# Mutating an antibody against a DUF2200 protein

The target was a DUF2200 domain-containing protein from Cyclobacterium qasimii, and the sequence used may represent one domain of it. The binding site combined several helices with adjoining loops.

Target sequence: MHQVIEWLTGYDEKQQQALIASKATFETFFQQATLNPNVHLIKGLICGYRVEEITNQLTQQVRWLNKLVDELAKGKKMEKIMRVN

The starting binder was an antibody Fv: VH: EVQLVESGGGVVQPGRSLRLSCAASGFTFSSSHMHWVRQAPGKGLEWVAVIWYDGSEKYYADSVKGRFTISRDNSKSTLYLQMNNLRAEDTAVYYCAREELLESSSEGLLSNVLDYWGQGTLVTVSS VL: QSVLTQPPSVSAAPGQKVTISCSGSSSIILFYEISWYQQLPGTAPKLLIYDNSSRLSGIPDRFSGSKSGTSATLGITGLQTGDEADYYCGTALSSDEPFVFGGGTKLTVL

Predicted starting complex, target first:
């Protein structure tokens, strides 16, 4: 779990724990993140939408996270979850 | 005013089929994903199926996959559920529900909810 | 077993406060928006709360939602006999099962 979040956001495990403990909003969470340059490779359905077609920036960022979390829960291998060029 | 009215419920024997309808009014039906949700007597809500606003995607709970088919006719503002090979555990009140994207009160996140529900139609599967 | 777990029942006297929990895996509770639905006896469910804590227009501020750790919580203060109902948490979730509900909680107002 924390490895997927680190890949997406650049936050290490300690930073993730601090953000959760402070009850940071998703807006704060993503505003301070260093997004992986390969986020454009995250595609497919999540929460009833194709993530690549979402135009609201915050909503897309959250759905990127949701998509990767769903893949992990379904047993996708970490090297497939962590998109590479 | 948004209204959803289900019909087509009844008493049937196991192995038979029923087709449910949901008549929609008061909103642009062709712009909304639509859901079926069921509730067995004395039990909780169980999500059954969704169809996208344009009919392009359909998804089903594992408990009904292969037996139930969701469909819609946007020219008639009507949602359907074809239920084949009915089983006793399919006995429930069946609700249609509209999906909506609501903006968070605090930060511009759009959240999926089921904001309007019909009154339900009862399906009883009994020998 | 349900992906979202709720206690089967809670009770309190009129005027008191009650909380209803909705528990799930940390991956769900941390990262997905929770909605809350009220089902009065003999009626269809009705949306109360979306995005964890946002009240739908017309819902009294006695109803509140929050999220902490692995649990989402519906709080109801100033309980009235008319609040006696079943309450469900729900979320839009996966790519192939886009909406799920908790098992429901029956609130009895004594």
């Amino acid at each position: 779990m924390h490895q997927v979040i680190e890949w997406l956001t650049g936050y290490d495990e300690k930073q993730q724990q601090a953000l959760i403990a402070s009850k940071a909003t998703f807006e704060t969470f993503f505003q301070q993140a260093t997004l992986n340059p390969n986020v454009h490779l995250i595609k497919g359905l999540i929460c009833g939408y194709r993530v690549e077609e979402i135009t609201n920036q915050l909503t897309q960022q959250v759905r990127w996270l949701n998509k990767l979390v769903d893949e992990l829960a379904k047993g996708k291998k970490m090297e497939k979850i962590m998109r590479v060029n | 005013e948004v209204q959803l009215v289900e019909s087509g419920g009844g008493v049937v024997q196991p192995g038979r089929s029923l087709r449910l309808s949901c008549a929609a009014s008061g909103f642009t039906f062709s712009s909304s994903h639509m859901h079926w949700v069921r509730q067995a007597p004395g039990k909780g809500l169980e999500w059954v199926a969704v169809i996208w606003y344009d009919g392009s995607e359909k998804y089903y709970a594992d408990s009904v996959k292969g037996r139930f088919t969701i469909s819609r006719d946007n020219s008639k503002s009507t949602l359907y559920l074809q239920m084949n090979n009915l089983r006793a555990e399919d006995t429930a009140v069946y609700y249609c529900a509209r999906e909506e994207l609501l903006e968070s009160s605090s930060e511009g996140l759009l959240s999926n909810v089921l904001d309007y529900w019909g009154q339900g139609t009862l399906v009883t599967v009994s020998s | 077993q349900s992906v979202l777990t709720q206690p089967p029942s809670v009770s309190a006297a009129p005027g008191q406060k009650v909380t209803i929990s909705c528990s799930g895996s940390s991956s769900i509770i941390l990262f997905y928006e929770i909605s809350w639905y009220q089902q009065l006896p003999g009626t269809a469910p009705k949306l109360l709360i979306y995005d964890n804590s946002s009240r739908l227009s017309g819902i009294p501020d006695r109803f509140s939602g929050s999220k902490s750790g692995t649990s989402a919580t519906l709080g109801i203060t100033g309980l009235q006999t008319g609040d006696e109902a079943d309450y469900y948490c729900g979320t839009a979730l996966s790519s192939d099962e886009p909406f799920v509900f908790g098992g429901g909680t029956k609130l009895t107002v004594l």

Antibody residues are marked HC (heavy chain) or LC (light chain), and unmarked residues belong to the target. Numbering is sequential along each chain. All structures, gains, losses and ties reported here were computed, not measured. Each trial mutated the running best, initially the starting Fv, and only improvements were carried forward.

## HC CDR3 and its LC neighbors

The first trial, HC G108S, gave a predicted binder about as good as the running best. Serine kept glycine's backbone hydrogen bond to N56 and added no contact of its own, although HC L109 now reached F26.

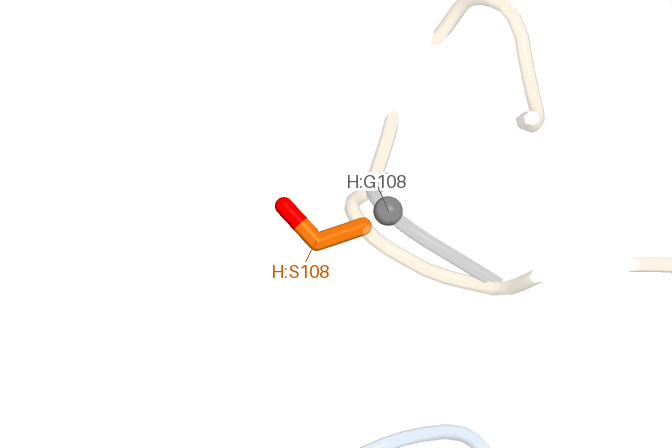
HC G108S, with no target residue near enough to draw; close-ups show old side chains in gray, new ones in orange and target residues in blue. Dashes in these pictures mark polar contacts in a single prediction; the text follows the consensus of the predictions, so the two can differ.

Introduced into the running best, HC S111E + LC L30F produced a large loss in predicted binding. HC S111 had grazed R63, and LC L30 had rested against I20. Both replacements were bulkier, but the variant could not be placed reliably on the target, leaving the cause unclear.

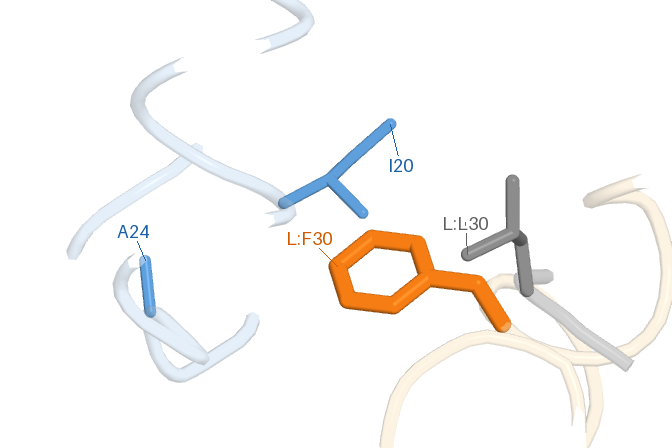
LC L30F with target I20 and A24.

HC N112Q + LC L93F won on predicted affinity and became the running best. HC Q112 kept asparagine's hydrogen bond to the C47 backbone, while also lying against Y49 and hydrogen bonding to R63. Glutamine's extra methylene plausibly supplied the reach. In LC CDR3, where leucine had only brushed I46 and C47, LC F93 formed a backbone-to-backbone hydrogen bond with C47. Either mutation, or both, could have provided the gain.

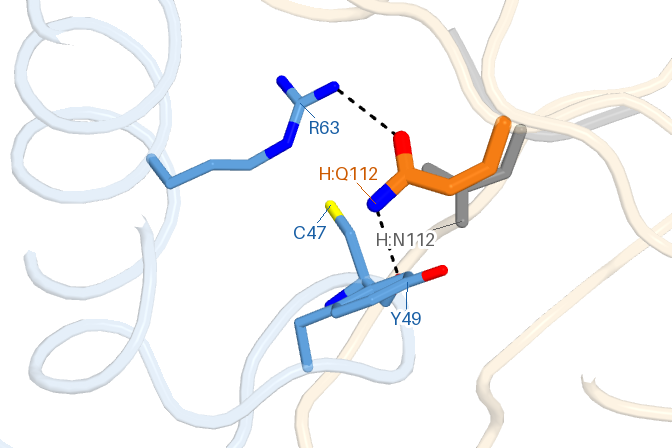
HC N112Q with target C47, Y49 and R63.

Given HC L101N + LC F93L, the model expected greatly diminished binding. HC L101's nonpolar contact with Y49 became a hydrogen bond, while restoring LC L93 removed that position's backbone bond to C47. HC Q112 also let go of R63. New HC contacts with G48 and R50 did not compensate, suggesting that what a contact replaces matters as much as the contact itself.

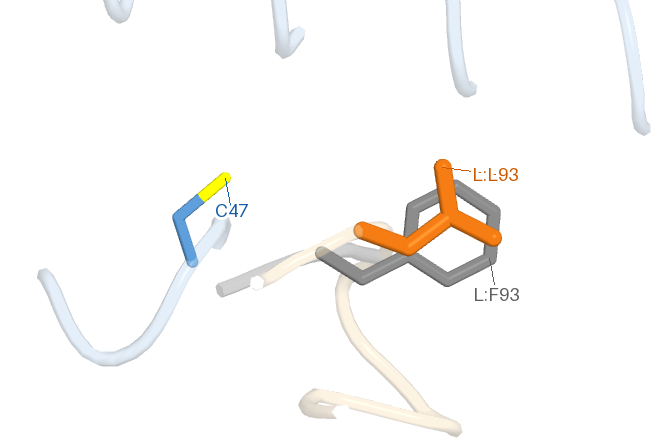
LC F93L with target C47.

## The loops facing the helices

The LC L30Y variant was a worse predicted binder than the running best. Tyrosine met I20 just as leucine had, but LC Y32 lost its hydrogen bond to the N66 backbone, and HC W52 lost contact with Y49. The larger ring may have shifted the fit.

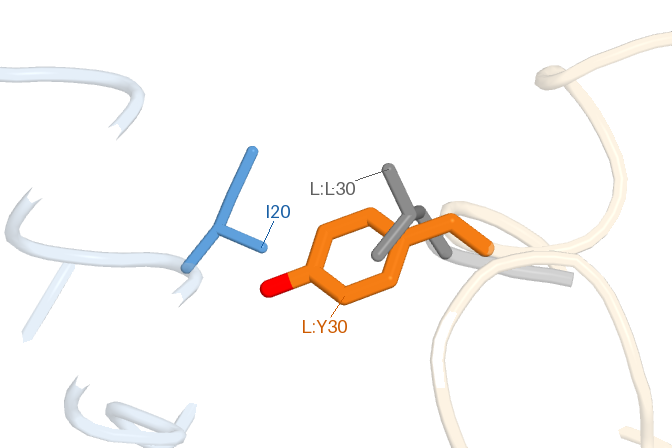
LC L30Y with target I20.

LC F31V + LC S95Y produced a steep drop in predicted binding, with no dependable model of the complex. LC F31 had nestled among I5, F26, L65 and V69, with its backbone bonded to N66. LC S95 had touched L45 and hydrogen bonded to D70. Valine may have underfilled the hydrophobic patch, or tyrosine may have crowded a spot suited to serine.

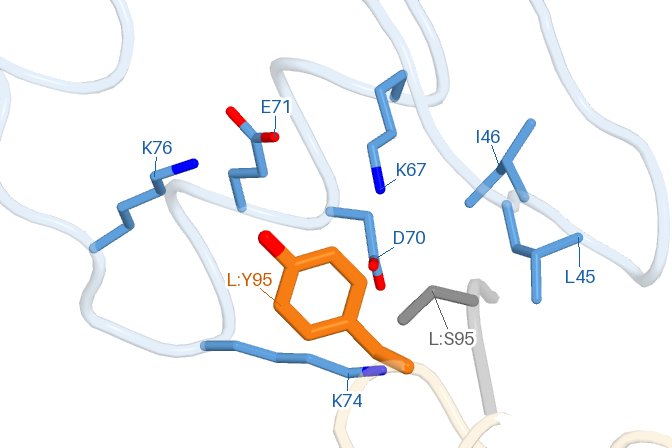
LC S95Y with target residues including L45, D70 and K74.

Against the running best, HC L109I + LC F31P lost heavily on predicted affinity, and its placement was also uncertain. HC L109 had lain against L58, T59 and V62, where isoleucine's branching near the backbone might fit poorly. Proline removed the LC F31 ring and would constrain its loop. Neither effect was isolated.

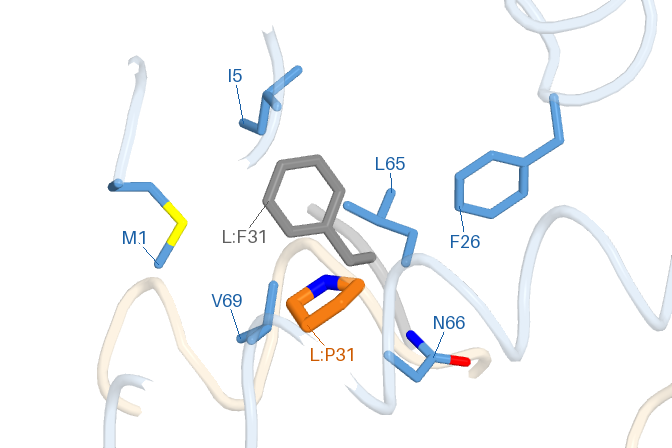
LC F31P, overlaid on the earlier design's pose, with target residues including I5, F26, L65 and V69.

With HC S106P + HC G108S, the model expected much weaker binding. Neither serine nor proline at HC 106 made a lasting target contact. However, HC S108 lost the backbone bond to N56, and HC E107 lost its bonds to the F26 and E27 backbone. Since HC G108S alone had been neutral, proline probably reshaped the loop, by itself or together with the serine.

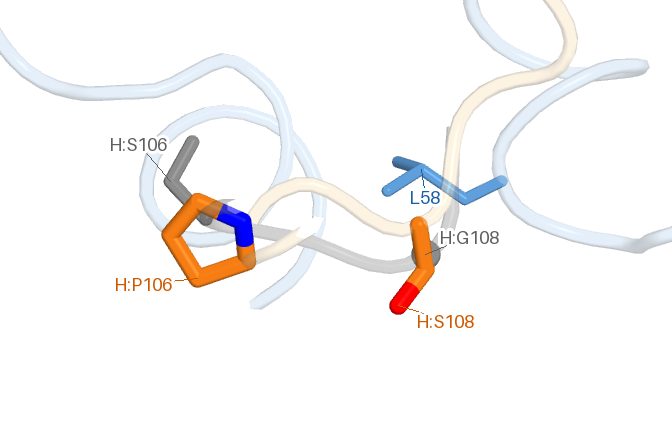
HC S106P + HC G108S with target L58.

## HC CDR2 and the LC loops

The HC Y59L variant was a better predicted binder and became the running best. Leucine, like tyrosine, sat against L45, and LC S94 gained a backbone-to-backbone hydrogen bond with C47. The smaller aliphatic side chain may have let the target loop settle more snugly between the chains.

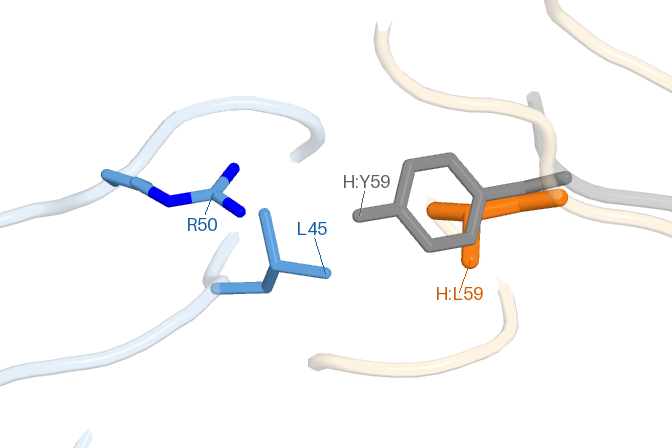
HC Y59L with target L45 and R50.

Introducing LC L30F + LC Y32L lowered predicted binding. Phenylalanine preserved the I20 contact, but LC L32 gave up tyrosine's contacts with C47 and N66 and merely skimmed F26. HC L59 also slipped off L45, and LC F31 off V69. Losing the tyrosine was a plausible cause, though a ring at LC 30 had already fared poorly on its own.

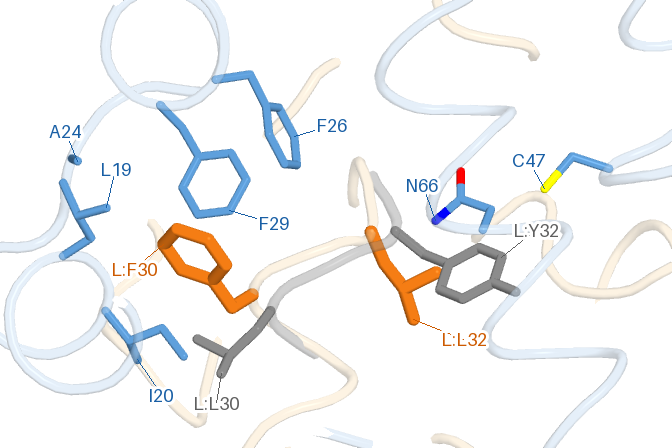
LC L30F + LC Y32L with target residues including I20, F26, C47 and N66.

HC E57K + LC D96K lost by a wide margin on predicted affinity. HC E57 had formed a salt bridge with R50, and LC D96 with K74. Afterward, HC K57 put a positive charge beside R50, while LC K96 scarcely reached K74. Replacing attraction with repulsion was the likely explanation.

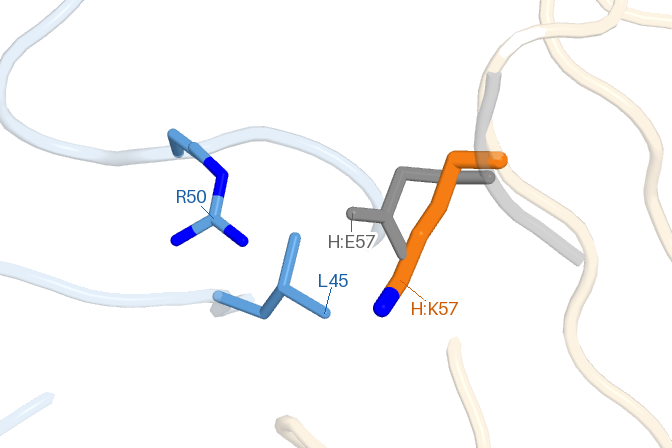
HC E57K with target L45 and R50.

Given HC W52L, the model expected essentially unaltered binding. Tryptophan had covered L45, Y49 and R50 and hydrogen bonded to the G48 backbone, whereas leucine made only glancing contact with G48 and R50. Neighbors may have compensated, since HC H33 bonded to the G48 backbone and HC E57 leaned against L45.

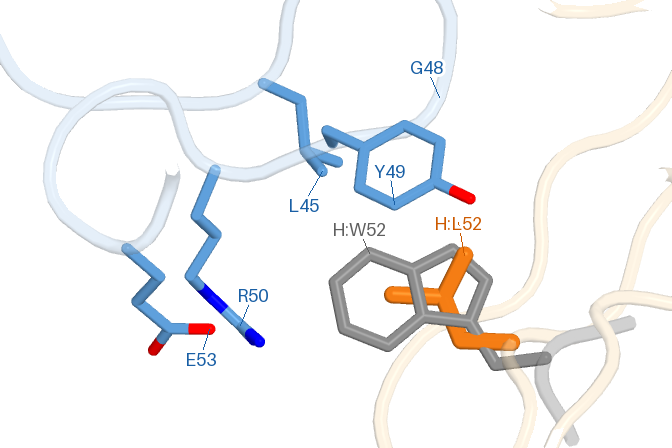
HC W52L with target L45, G48, Y49, R50 and E53.

The HC L59Y + LC P98K variant was a far worse predicted binder. The restored tyrosine still touched L45, but it undid an earlier improvement. LC P98 had lightly touched C47 and G48, while lysine found no consistent partner. HC Q112 lost its bond to R63, despite added HC contacts with C47 and G48. Removing proline may also have loosened LC CDR3.

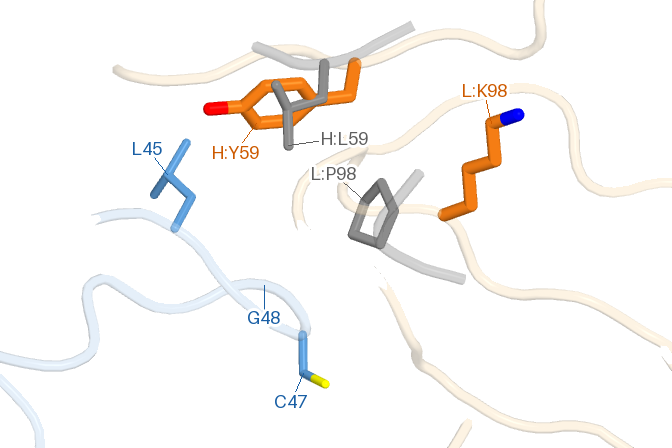
HC L59Y + LC P98K with target L45, C47 and G48.

HC W52T + LC S94F produced a large loss in predicted binding. Threonine reduced tryptophan's broad coverage to a faint touch on G48. LC F94 lacked serine's backbone bond to C47, and LC S95 lost its backbone bond to D70. Because leucine had been tolerated at HC 52 with little contact, disruption of LC CDR3 was a reasonable suspect, though threonine could have contributed.

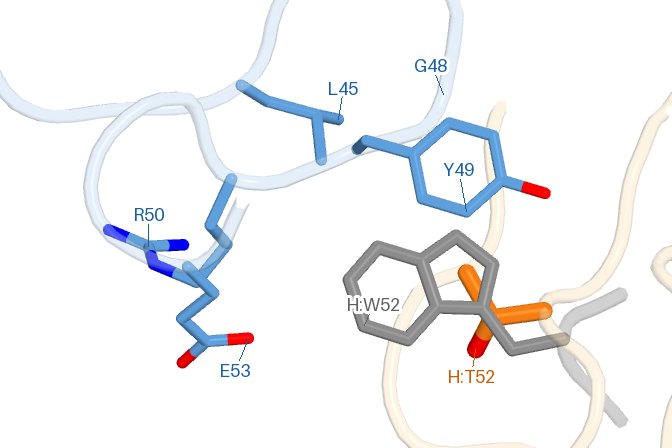
HC W52T with target L45, G48, Y49, R50 and E53.

## Around R63, R50 and E27

HC L110Q + LC E33Q came out ahead on predicted affinity and became the running best. HC Q110 kept leucine's contact with N56 and its backbone bonds to T59 and R63, and now fitted against T59 as well. An amide plausibly suited these polar neighbors. LC Q33 replaced glutamate's salt bridge to R63 with a hydrogen bond, so that charge pair was dispensable in this combination. The individual contributions remained unknown.

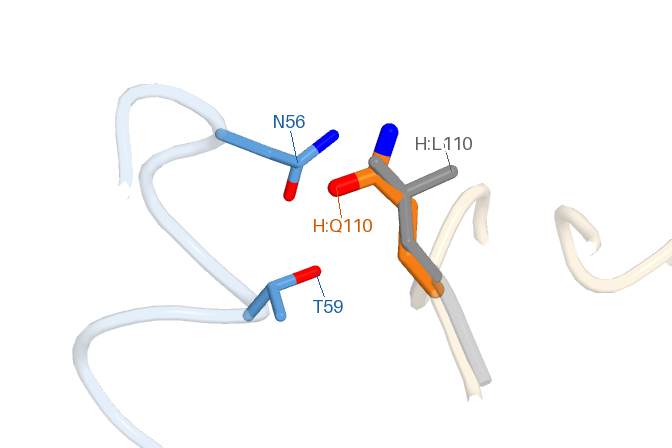
HC L110Q with target N56 and T59.

With HC W52Y, the model expected binding to stay about the same. Tyrosine retained the Y49 and R50 contacts and hydrogen bonded to the R50 backbone. Both it and LC S95 were now away from L45, while HC E57 nestled against R50. These changes appeared to balance.

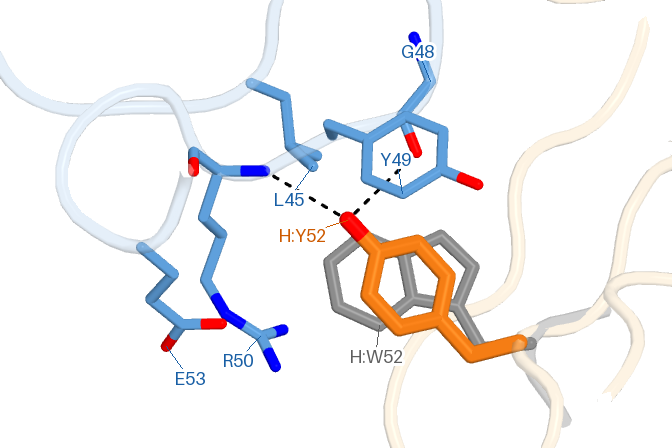
HC W52Y with target L45, G48, Y49, R50 and E53.

The HC E107W + LC F93Y variant was roughly as good a predicted binder as the running best. Tryptophan still touched E27 and removed the clash of negative charges there, but gave up glutamate's bond to the E27 backbone and its L58 contact. LC Y93 lost the backbone bond to C47. HC L109 also left V62, and HC Q110 left N56. Relief of repulsion may have offset these losses.

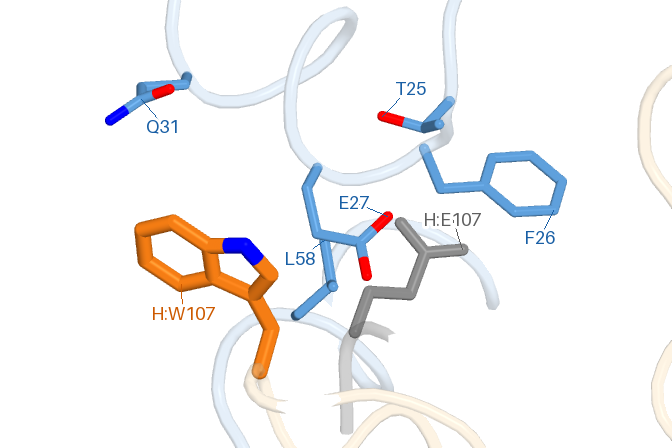
HC E107W with target T25, F26, E27, Q31 and L58.

HC W52D + HC L101Y sharply reduced predicted binding and yielded no trustworthy pose. Both original residues had rested against Y49. Aspartate put a short, charged group where larger, mostly nonpolar ones had been tolerated, and tyrosine added bulk. Either might have unsettled the interface.

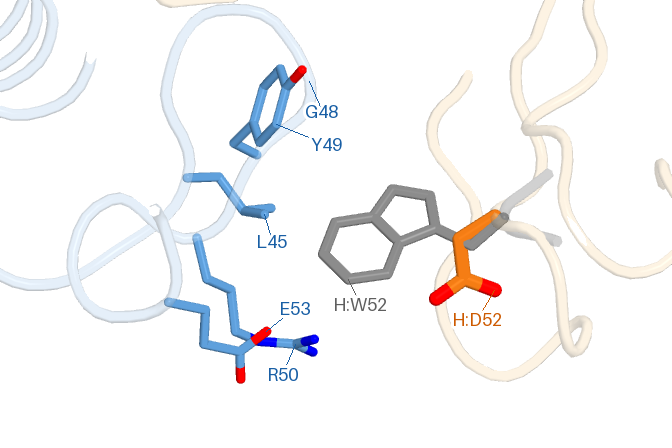
HC W52D, overlaid on the earlier design's pose, with target L45, G48, Y49, R50 and E53.

## The whole interface

The overall best design carried HC Y59L + HC L110Q + HC N112Q + LC E33Q + LC L93F. It was predicted to bind far better than the starting Fv, with a confidently modelled interface.

Final sequences: VH: EVQLVESGGGVVQPGRSLRLSCAASGFTFSSSHMHWVRQAPGKGLEWVAVIWYDGSEKLYADSVKGRFTISRDNSKSTLYLQMNNLRAEDTAVYYCAREELLESSSEGLQSQVLDYWGQGTLVTVSS VL: QSVLTQPPSVSAAPGQKVTISCSGSSSIILFYQISWYQQLPGTAPKLLIYDNSSRLSGIPDRFSGSKSGTSATLGITGLQTGDEADYYCGTAFSSDEPFVFGGGTKLTVL

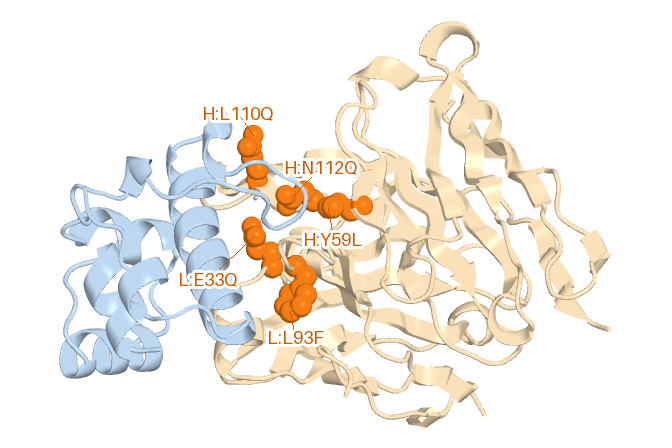
The final complex, with the target in pale blue, the antibody in pale orange and side chains differing from the start as orange spheres.

Along the L45–R50 loop, the predictions favored nonpolar contact combined with hydrogen bonds to the target backbone. That meant leucine at HC 59 against L45, leucine at HC 101 against Y49, and bonds to C47 from HC Q112, LC F93 and LC S94. HC 52 accepted tryptophan, tyrosine or leucine.

On the helices, the favored design kept LC L30 against I20, LC F31 in the I5, L65 and V69 patch, LC Y32 by N66, and HC L109 against L58 and V62. Polar partners suited the rest: glutamines at HC 110, HC 112 and LC 33 around T59 and R63, LC S95 at D70, and acidic HC E57 and LC D96 opposite R50 and K74.

The predictions disfavored a ring at LC 30. They also argued against lysines facing R50 and K74, loss of the LC F31 or LC Y32 rings, bulky residues at LC 94 or LC 95, and proline at HC 106, although these were tested only alongside other mutations.